# Designing a minibinder against a DUF2891 protein

The binder covers a surface of helices and loops where hydrophobic side chains lie among histidines and charged groups. This surface belongs to the target, a DUF2891 domain-containing protein from Pseudomonadota, and the sequence used may be just one domain of it.

Target sequence: MTTHYPDDAAIERLARGLIERSLPKSVWTHAAHFGAALWLLRAHGLSETTRRMPSIIRAYNEATATPNTDDSGYHETITLASLRAADALLAARPGAPLHEILDELMATTMGRPDWLLAHWSKAVLFSVAARRGWVEPDLAPFQP

Starting minibinder, 64 residues: MKSLLEEFLEKLNEKERDEFLAFMLYNGYSPNIDDEEFEEVFYMFYNYQKTERSYFLKIFKRVL

The predicted pose of the binder on its target:
Amino acid sequence: MTTHYPDDAAIERLARGLIERSLPKSVWTHAAHFGAALWLLRAHGLSETTRRMPSIIRAYNEATATPNTDDSGYHETITLASLRAADALLAARPGAPLHEILDELMATTMGRPDWLLAHWSKAVLFSVAARRGWVEPDLAPFQP
Amino acid sequence: MKSLLEEFLEKLNEKERDEFLAFMLYNGYSPNIDDEEFEEVFYMFYNYQKTERSYFLKIFKRVL
């Protein structure tokens, strides 16, 4: 089993580094994306995290030379889908350490960058519309 | 004139292409990157595979 972060203090430092735009892009990995999401979701709940995350990610992208355009940077459908899935896992594990939830998550298909392609075709997920806002999955229902 | 991204993708099977393209998307890269951008994302992907998922490393042996 792969250990991504040693404790929840490390996940808190990760999330604060994202928010403060001090996190190096080299460590803003797939695991880090979920780790920061889990921390924010536990701290603020799904509604507030969903409201805040777009600006947090956009600001981080700007600070790390990742332009937010119609074909690069912030992607709303991926972000919202990821938050909803991470929140469902948190709800299933009340009180569990975030670093343990993250290790569990990363051991599933969600640990692959292509996990959302089970629900959205490439044509839809890679579209400008999906980057700009939520689009419904075209291949299979996305259930959270 | 094929880009480096196009040349790399041609060496992959469909599942491997999906993973690399999804990795690019997750990291804020468009599918229309230039060769300099490709070299950056290729290195990020290699390090991701080395540290977080090792099964894709066989492909680097095959394509490098």

All structures and outcomes here are computed rather than measured, with each effect drawn from a comparison of predicted interfaces. Every round applies replacements to the running best, which begins as the starting design. That design meets the target mainly through its second helix.

## 1. D18Y

Binder D18, on the second helix, rests against target K122 and forms a salt bridge with it. What happens when it becomes tyrosine?

The variant ranks worse and is set aside. It has no reliable predicted placement, so its new contacts are unknown. A likely cost is the charge pair, which neutral tyrosine cannot supply.

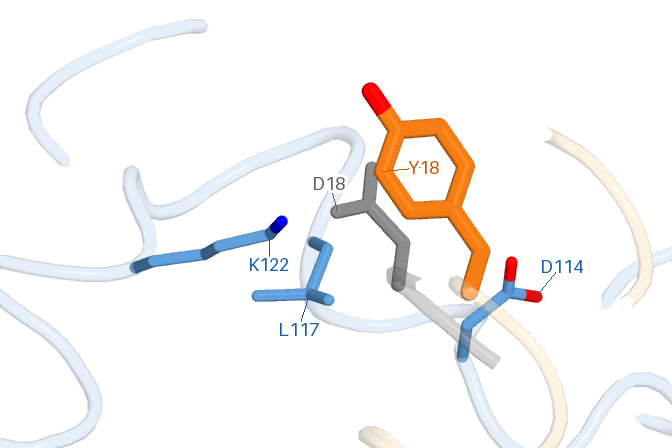
D18Y beside target D114, L117 and K122, with the old side chain gray, the new one orange and target residues blue. Only one of the repeated predictions is pictured each time, with dashes for its possible hydrogen bonds; the text counts only contacts that most of the models share.

## 2. L25V

Binder L25, also on the second helix, nestles among target H75, I78, L125 and F126. How does the shorter valine fare?

The ranking is about the same, and the starting design stays. V25 reaches only target F126, which suggests that leucine's other contacts add little net benefit here.

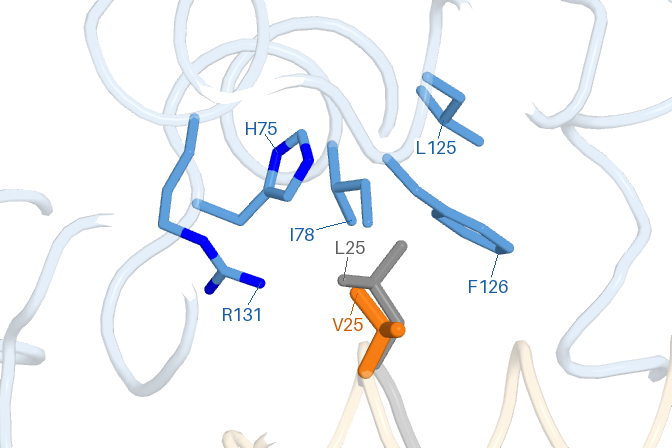
L25V with target H75, I78, L125, F126 and R131.

## 3. F23I+G28Q+Y29L

Binder F23 lies against target P113. In the loop after the second helix, binder G28 makes a backbone-to-backbone hydrogen bond with target G73, while binder Y29 grazes target K25 and D71. What follows from replacing all three?

The result is a predicted loss, with no dependable binding arrangement. Glycine permits backbone shapes that glutamine adopts less easily, so the loop may be disturbed, but the replacements cannot be judged separately.

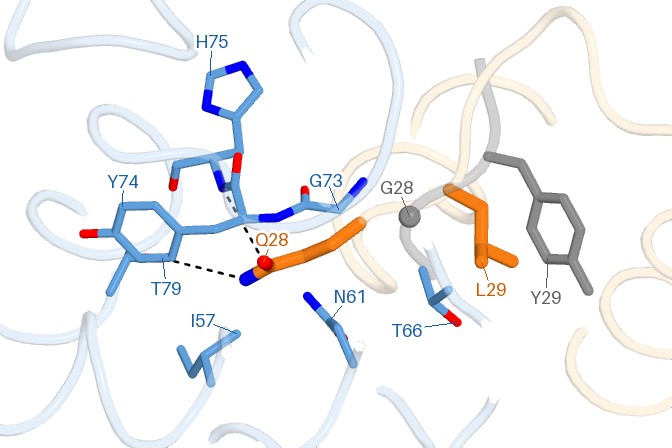
G28Q and Y29L near target residues including T66, G73, Y74 and H75.

## 4. K15M+L21F+S30N

Binder K15 pairs with target D114 but sits near the like-charged target R112. Binder L21 touches target F126, and binder loop residue S30 meets target D71. How does this combination compare?

It ranks lower than the starting design, and its position on the target is uncertain. Methionine gives up an attraction along with a possible repulsion, and phenylalanine adds bulk. Either could matter, as could the loop change.

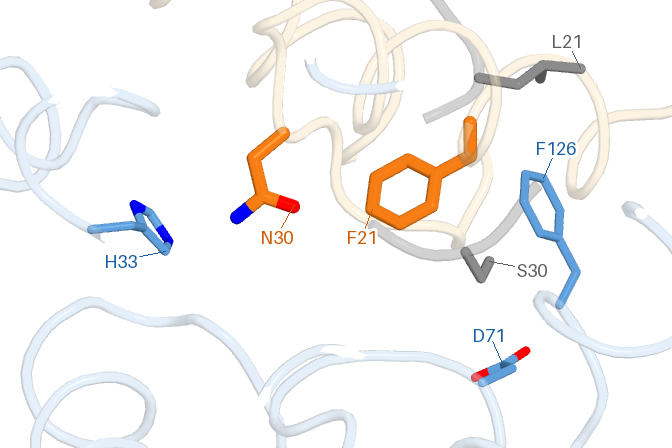
L21F and S30N laid onto the earlier design's pose, with target H33, D71 and F126.

## 5. M44R

Binder M44, on the third helix, only brushes target K25. What does arginine do here?

It is predicted to stabilize the complex greatly, and the variant becomes the running best. R44 lies along target K25 and hydrogen-bonds to the backbone of target W28. Arginine combines a long stem with a tip rich in hydrogen-bond donors, and these contacts apparently outweigh having two positive charges close together.

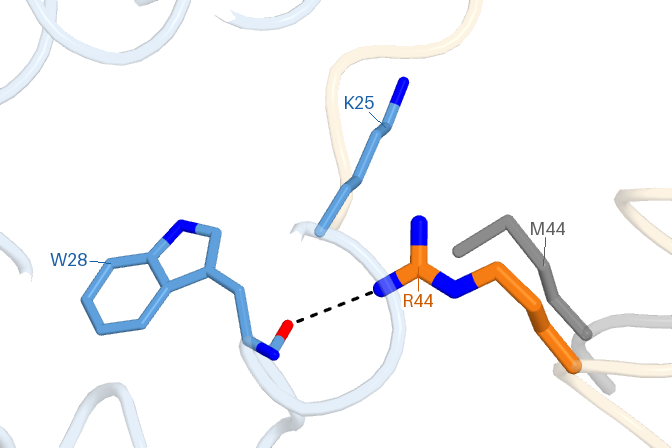
M44R with target K25 and W28.

## 6. A22M

Binder A22, on the second helix, sits against target D114. What is the effect of lengthening it to methionine?

The design ranks worse, so alanine stays. M22 spreads across target P113, D114, L117, L125 and F126, and these contacts alone do not explain the loss. Crowding is possible, since binder L25 already touches target L125 and F126.

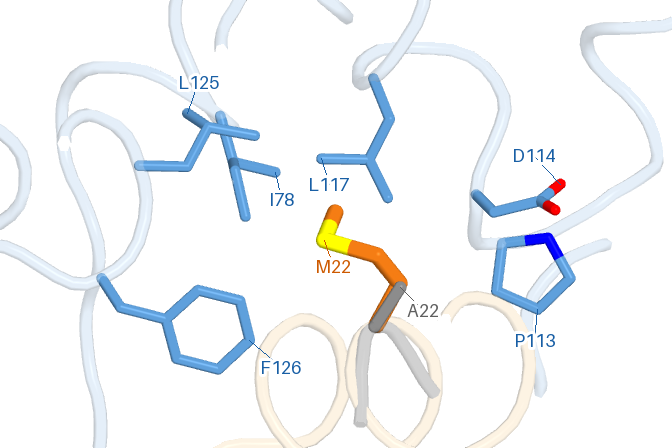
A22M with target I78, P113, D114, L117, L125 and F126.

## 7. L21E

Binder L21 leans on target F126 from the second helix. How does a negative charge fare in its place?

This is a predicted gain, and L21E joins M44R in the running best. E21 keeps the contact with target F126 and adds a salt bridge to target K122. Glutamate probably suits this border because its carbon stem can meet the ring while its tip reaches the lysine. Elsewhere, binder K15 is no longer close to target R112.

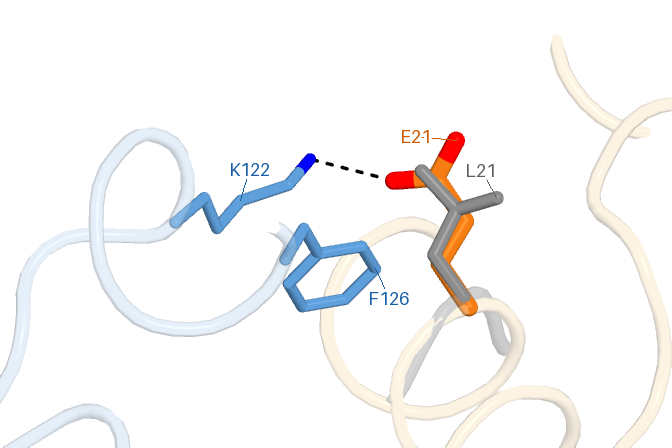
L21E with target K122 and F126.

## 8. N32K+Y48E+T51D

Binder Y48, on the third helix, contacts target P113. In the binder's loops, N32 skims target D71 and T51 has no lasting target contact. What comes of making all three charged?

The variant ranks higher, and all three replacements are carried forward. E48 now rests on target T29 and hydrogen-bonds to the backbone of target H30. Binder K32 still only skims target D71, and binder D51 finds no steady partner. Binder K15 also regains its salt bridge to target D114, and binder E19 meets target P113.

A carboxylate is a good acceptor for a backbone NH, making E48 a plausible contributor, though this round does not isolate it.

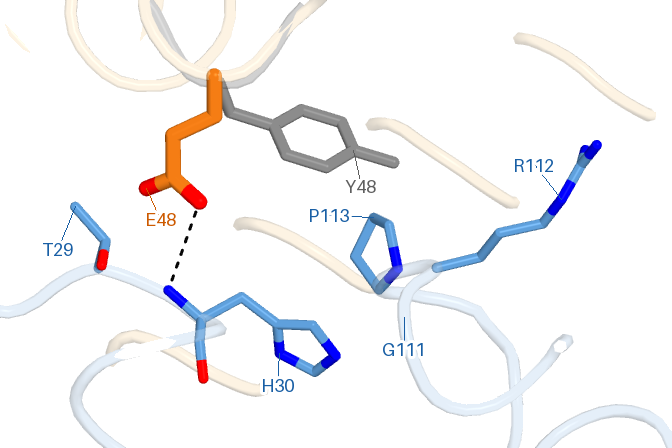
Y48E with target T29, H30, G111, R112 and P113.

## 9. F23M+G28L+K50F

Binder F23 touches target P113, binder G28 bonds to the backbone of target G73, and binder loop residue K50 just reaches target T2. How do these hydrophobic replacements perform?

They bring a large predicted loss and leave the binder without a trustworthy placement. As in round 3, F23 and G28 change together. Losing the ring or the flexible glycine could be responsible, and K50F may contribute too.

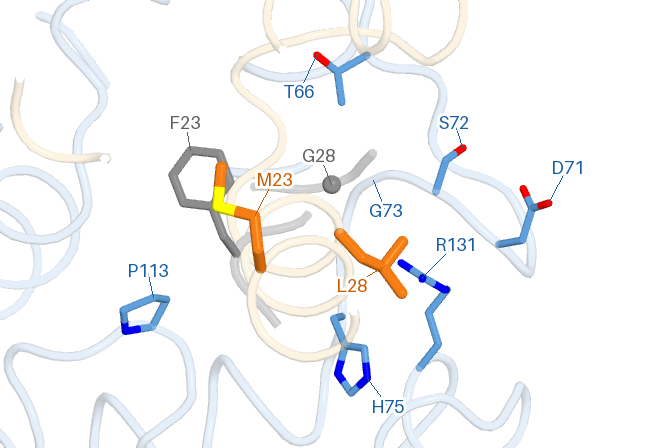
G28L and F23M laid onto the earlier design's pose, near target residues including D71, G73, H75 and P113.

## 10. L25Q+R44W+E48N

Binder L25 contacts target H75, I78, L125 and F126. Binder R44 bonds to the target backbone at K25 and W28, and binder E48 does so at H30. What happens when they change together?

The set is predicted to destabilize the complex severely, and no new contacts can be read with confidence. Glutamine brings a polar group to a largely hydrophobic patch, while tryptophan and asparagine may fail to reproduce the backbone hydrogen bonds. Their shares of the loss are unknown.

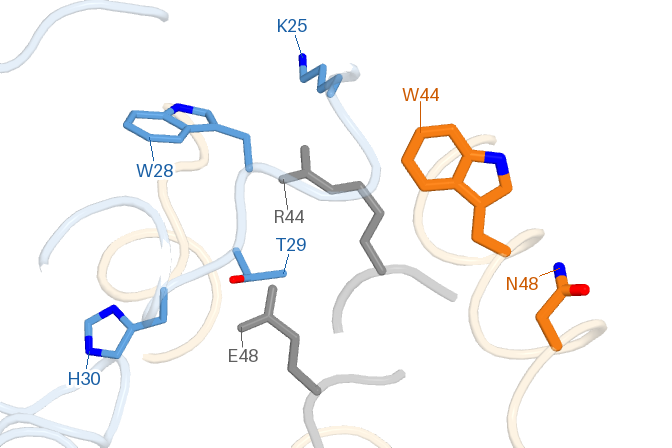
R44W and E48N laid onto the earlier design's pose, with target K25, W28, T29 and H30.

## 11. E19D+F23S+Y26L

On the second helix, binder E19 and F23 both touch target P113, while binder Y26 lies against target H30, H33 and I78. What do smaller side chains do here?

The variant ranks far lower, with its binding arrangement unresolved. Aromatic rings often stack well on proline, so serine at position 23 may remove useful packing. That remains a guess, since its neighbors change too.

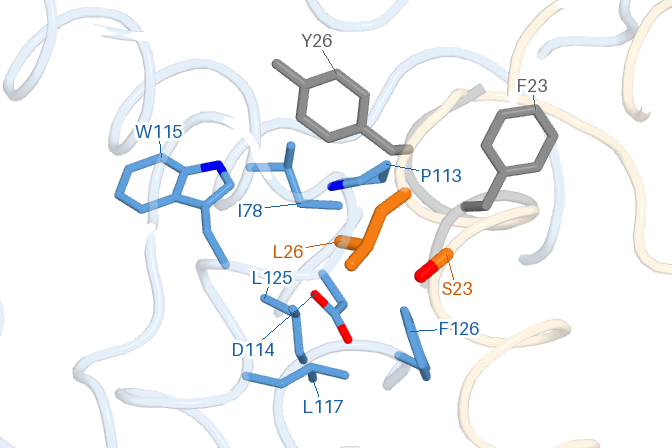
Y26L and F23S near target residues including I78, P113, W115 and F126.

## 12. E19L+A22M+L25V

Binder E19 touches target P113, binder A22 touches target D114, and binder L25 meets target H75, I78, L125 and F126. How do two previously tried replacements behave alongside E19L?

Together they rank better and enter the running best. L19 covers target R112, P113 and D114. M22 spans target P113, D114, L117, L125 and F126, while V25 keeps only F126. Binder Y26 gains contact with target P113 and a backbone hydrogen bond to target H33. Binder D18 settles against target K122, though binder K15 loses its salt bridge.

Alone, A22M ranks worse and L25V is neutral, so the smaller valine may make room for methionine. However, E19L is not tested alone, and the rest of the binder has also changed since those rounds.

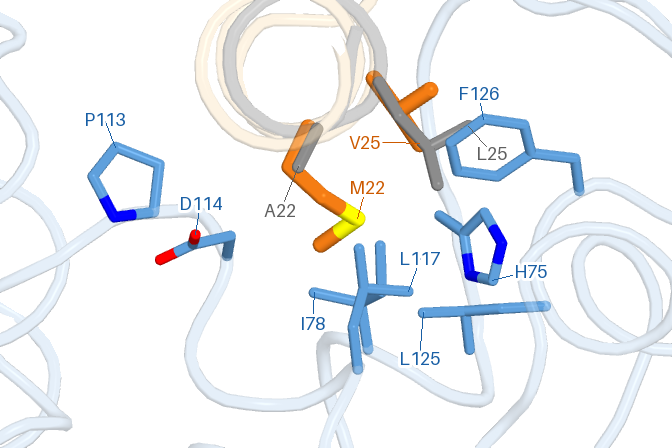
A22M and L25V among target residues including P113, L117, L125 and F126.

## 13. E21R+F23M+E48F

Binder E21 pairs with target K122 and touches target F126, binder F23 rests on target P113, and binder E48 engages target T29 and the H30 backbone. Where does this set of replacements rank?

It ranks far worse. R21 still touches target F126 but puts positive charge beside target K122. M23 keeps contact with target P113, while F48 shifts to target K25 and S26 without the backbone bond.

Elsewhere, binder E14 picks up a salt bridge to target K122, but binder P31 and K32 lose their hold on target D71. The charge reversal and the missing backbone bond are plausible causes, though neither is isolated.

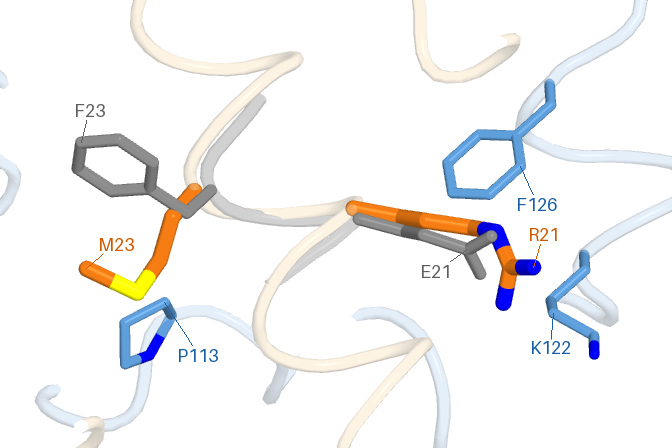
E21R and F23M with target P113, K122 and F126.

## 14. N27H

Binder N27, at the end of the second helix, has only glancing contact with target K25, W28, H33 and T66. What does histidine change?

The ranking hardly moves, and N27 is retained. H27 hydrogen-bonds to the backbone of target W28 and touches target T29, and binder E40 pairs with target K25. Binder Y26, Y29 and K32 meanwhile give up interactions with target H33, K25 and D71, respectively, so gains and losses may cancel.

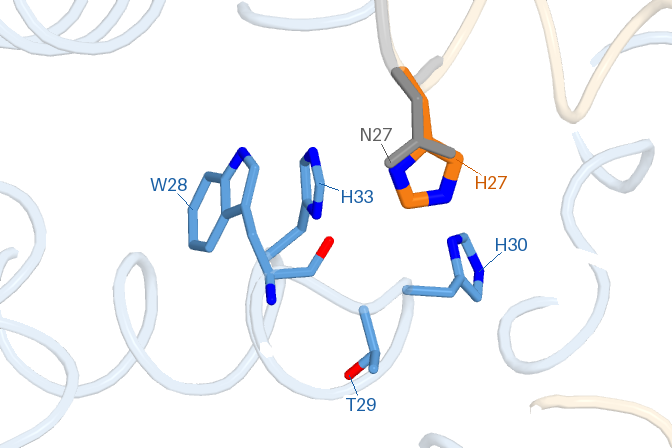
N27H with target W28, T29, H30 and H33.

## 15. Y26S

Binder Y26 sits among target H30, H33, I78, P113 and W115. It hydrogen-bonds to target S82 and W115, and through its backbone to target H33. How does serine compare?

The two designs rank about level, and the running best keeps Y26. S26 makes only faint contact with target H33, I78 and P113. The contacts do not explain this tolerance, which shows that a well-connected residue can be dispensable in a prediction.

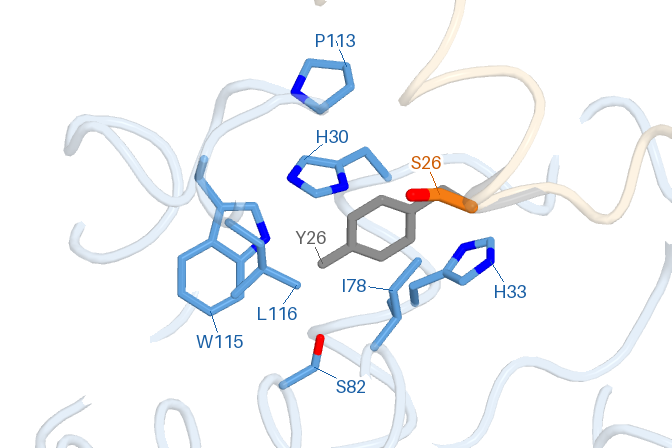
Y26S near target residues including H30, H33, I78, S82 and W115.

## 16. L4Q

Binder L4, on the first helix, has no persistent contact with the target. What is the effect of glutamine?

There is essentially no predicted change, and L4 stays. Q4 likewise has no steady target partner, which probably accounts for the result, although binder Y26 loses its packing against target H33.

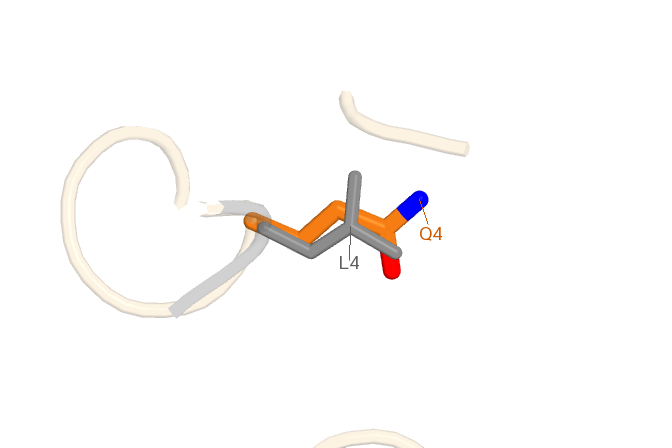
L4Q, with no target residue close enough to draw.

## What this target wants from a binder

The overall best is the design from round 12, which ranks far higher than the start and has a confidently predicted interface. It carries E19L+L21E+A22M+L25V+N32K+M44R+Y48E+T51D.

Final sequence: MKSLLEEFLEKLNEKERDLFEMFMVYNGYSPKIDDEEFEEVFYRFYNEQKDERSYFLKIFKRVL

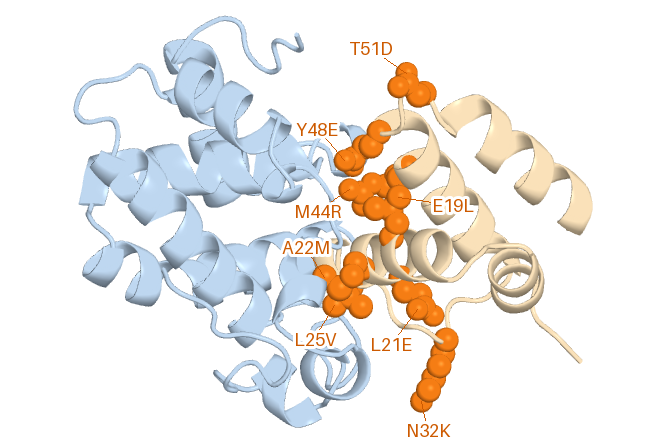
The final complex, with the target pale blue, the binder pale orange and side chains that differ from the start as orange spheres.

On the binder's second helix, the predictions favor acidic residues at 18 and 21, facing target K122. Next to them, hydrophobic L19, M22, F23 and V25 cover the target patch around P113, L117, L125 and F126. Methionine at 22 is favored only in the company of L19 and V25.

On the third helix, they favor side chains that hydrogen-bond to the target backbone. Arginine at 44 has the clearest support, while the case for glutamate at 48 rests on combined replacements. In the connecting loop, binder G28 bonds to target G73, and binder S30, P31 and K32 gather around target D71. Binder Y26 makes broad contact, yet serine ranks similarly there.

The predictions argue against losing the negative charge near target K122, or placing methionine at 22 while leucine remains at 25. More tentatively, they favor keeping binder F23, G28, R44 and E48, since every combination that replaces any of them ranks lower.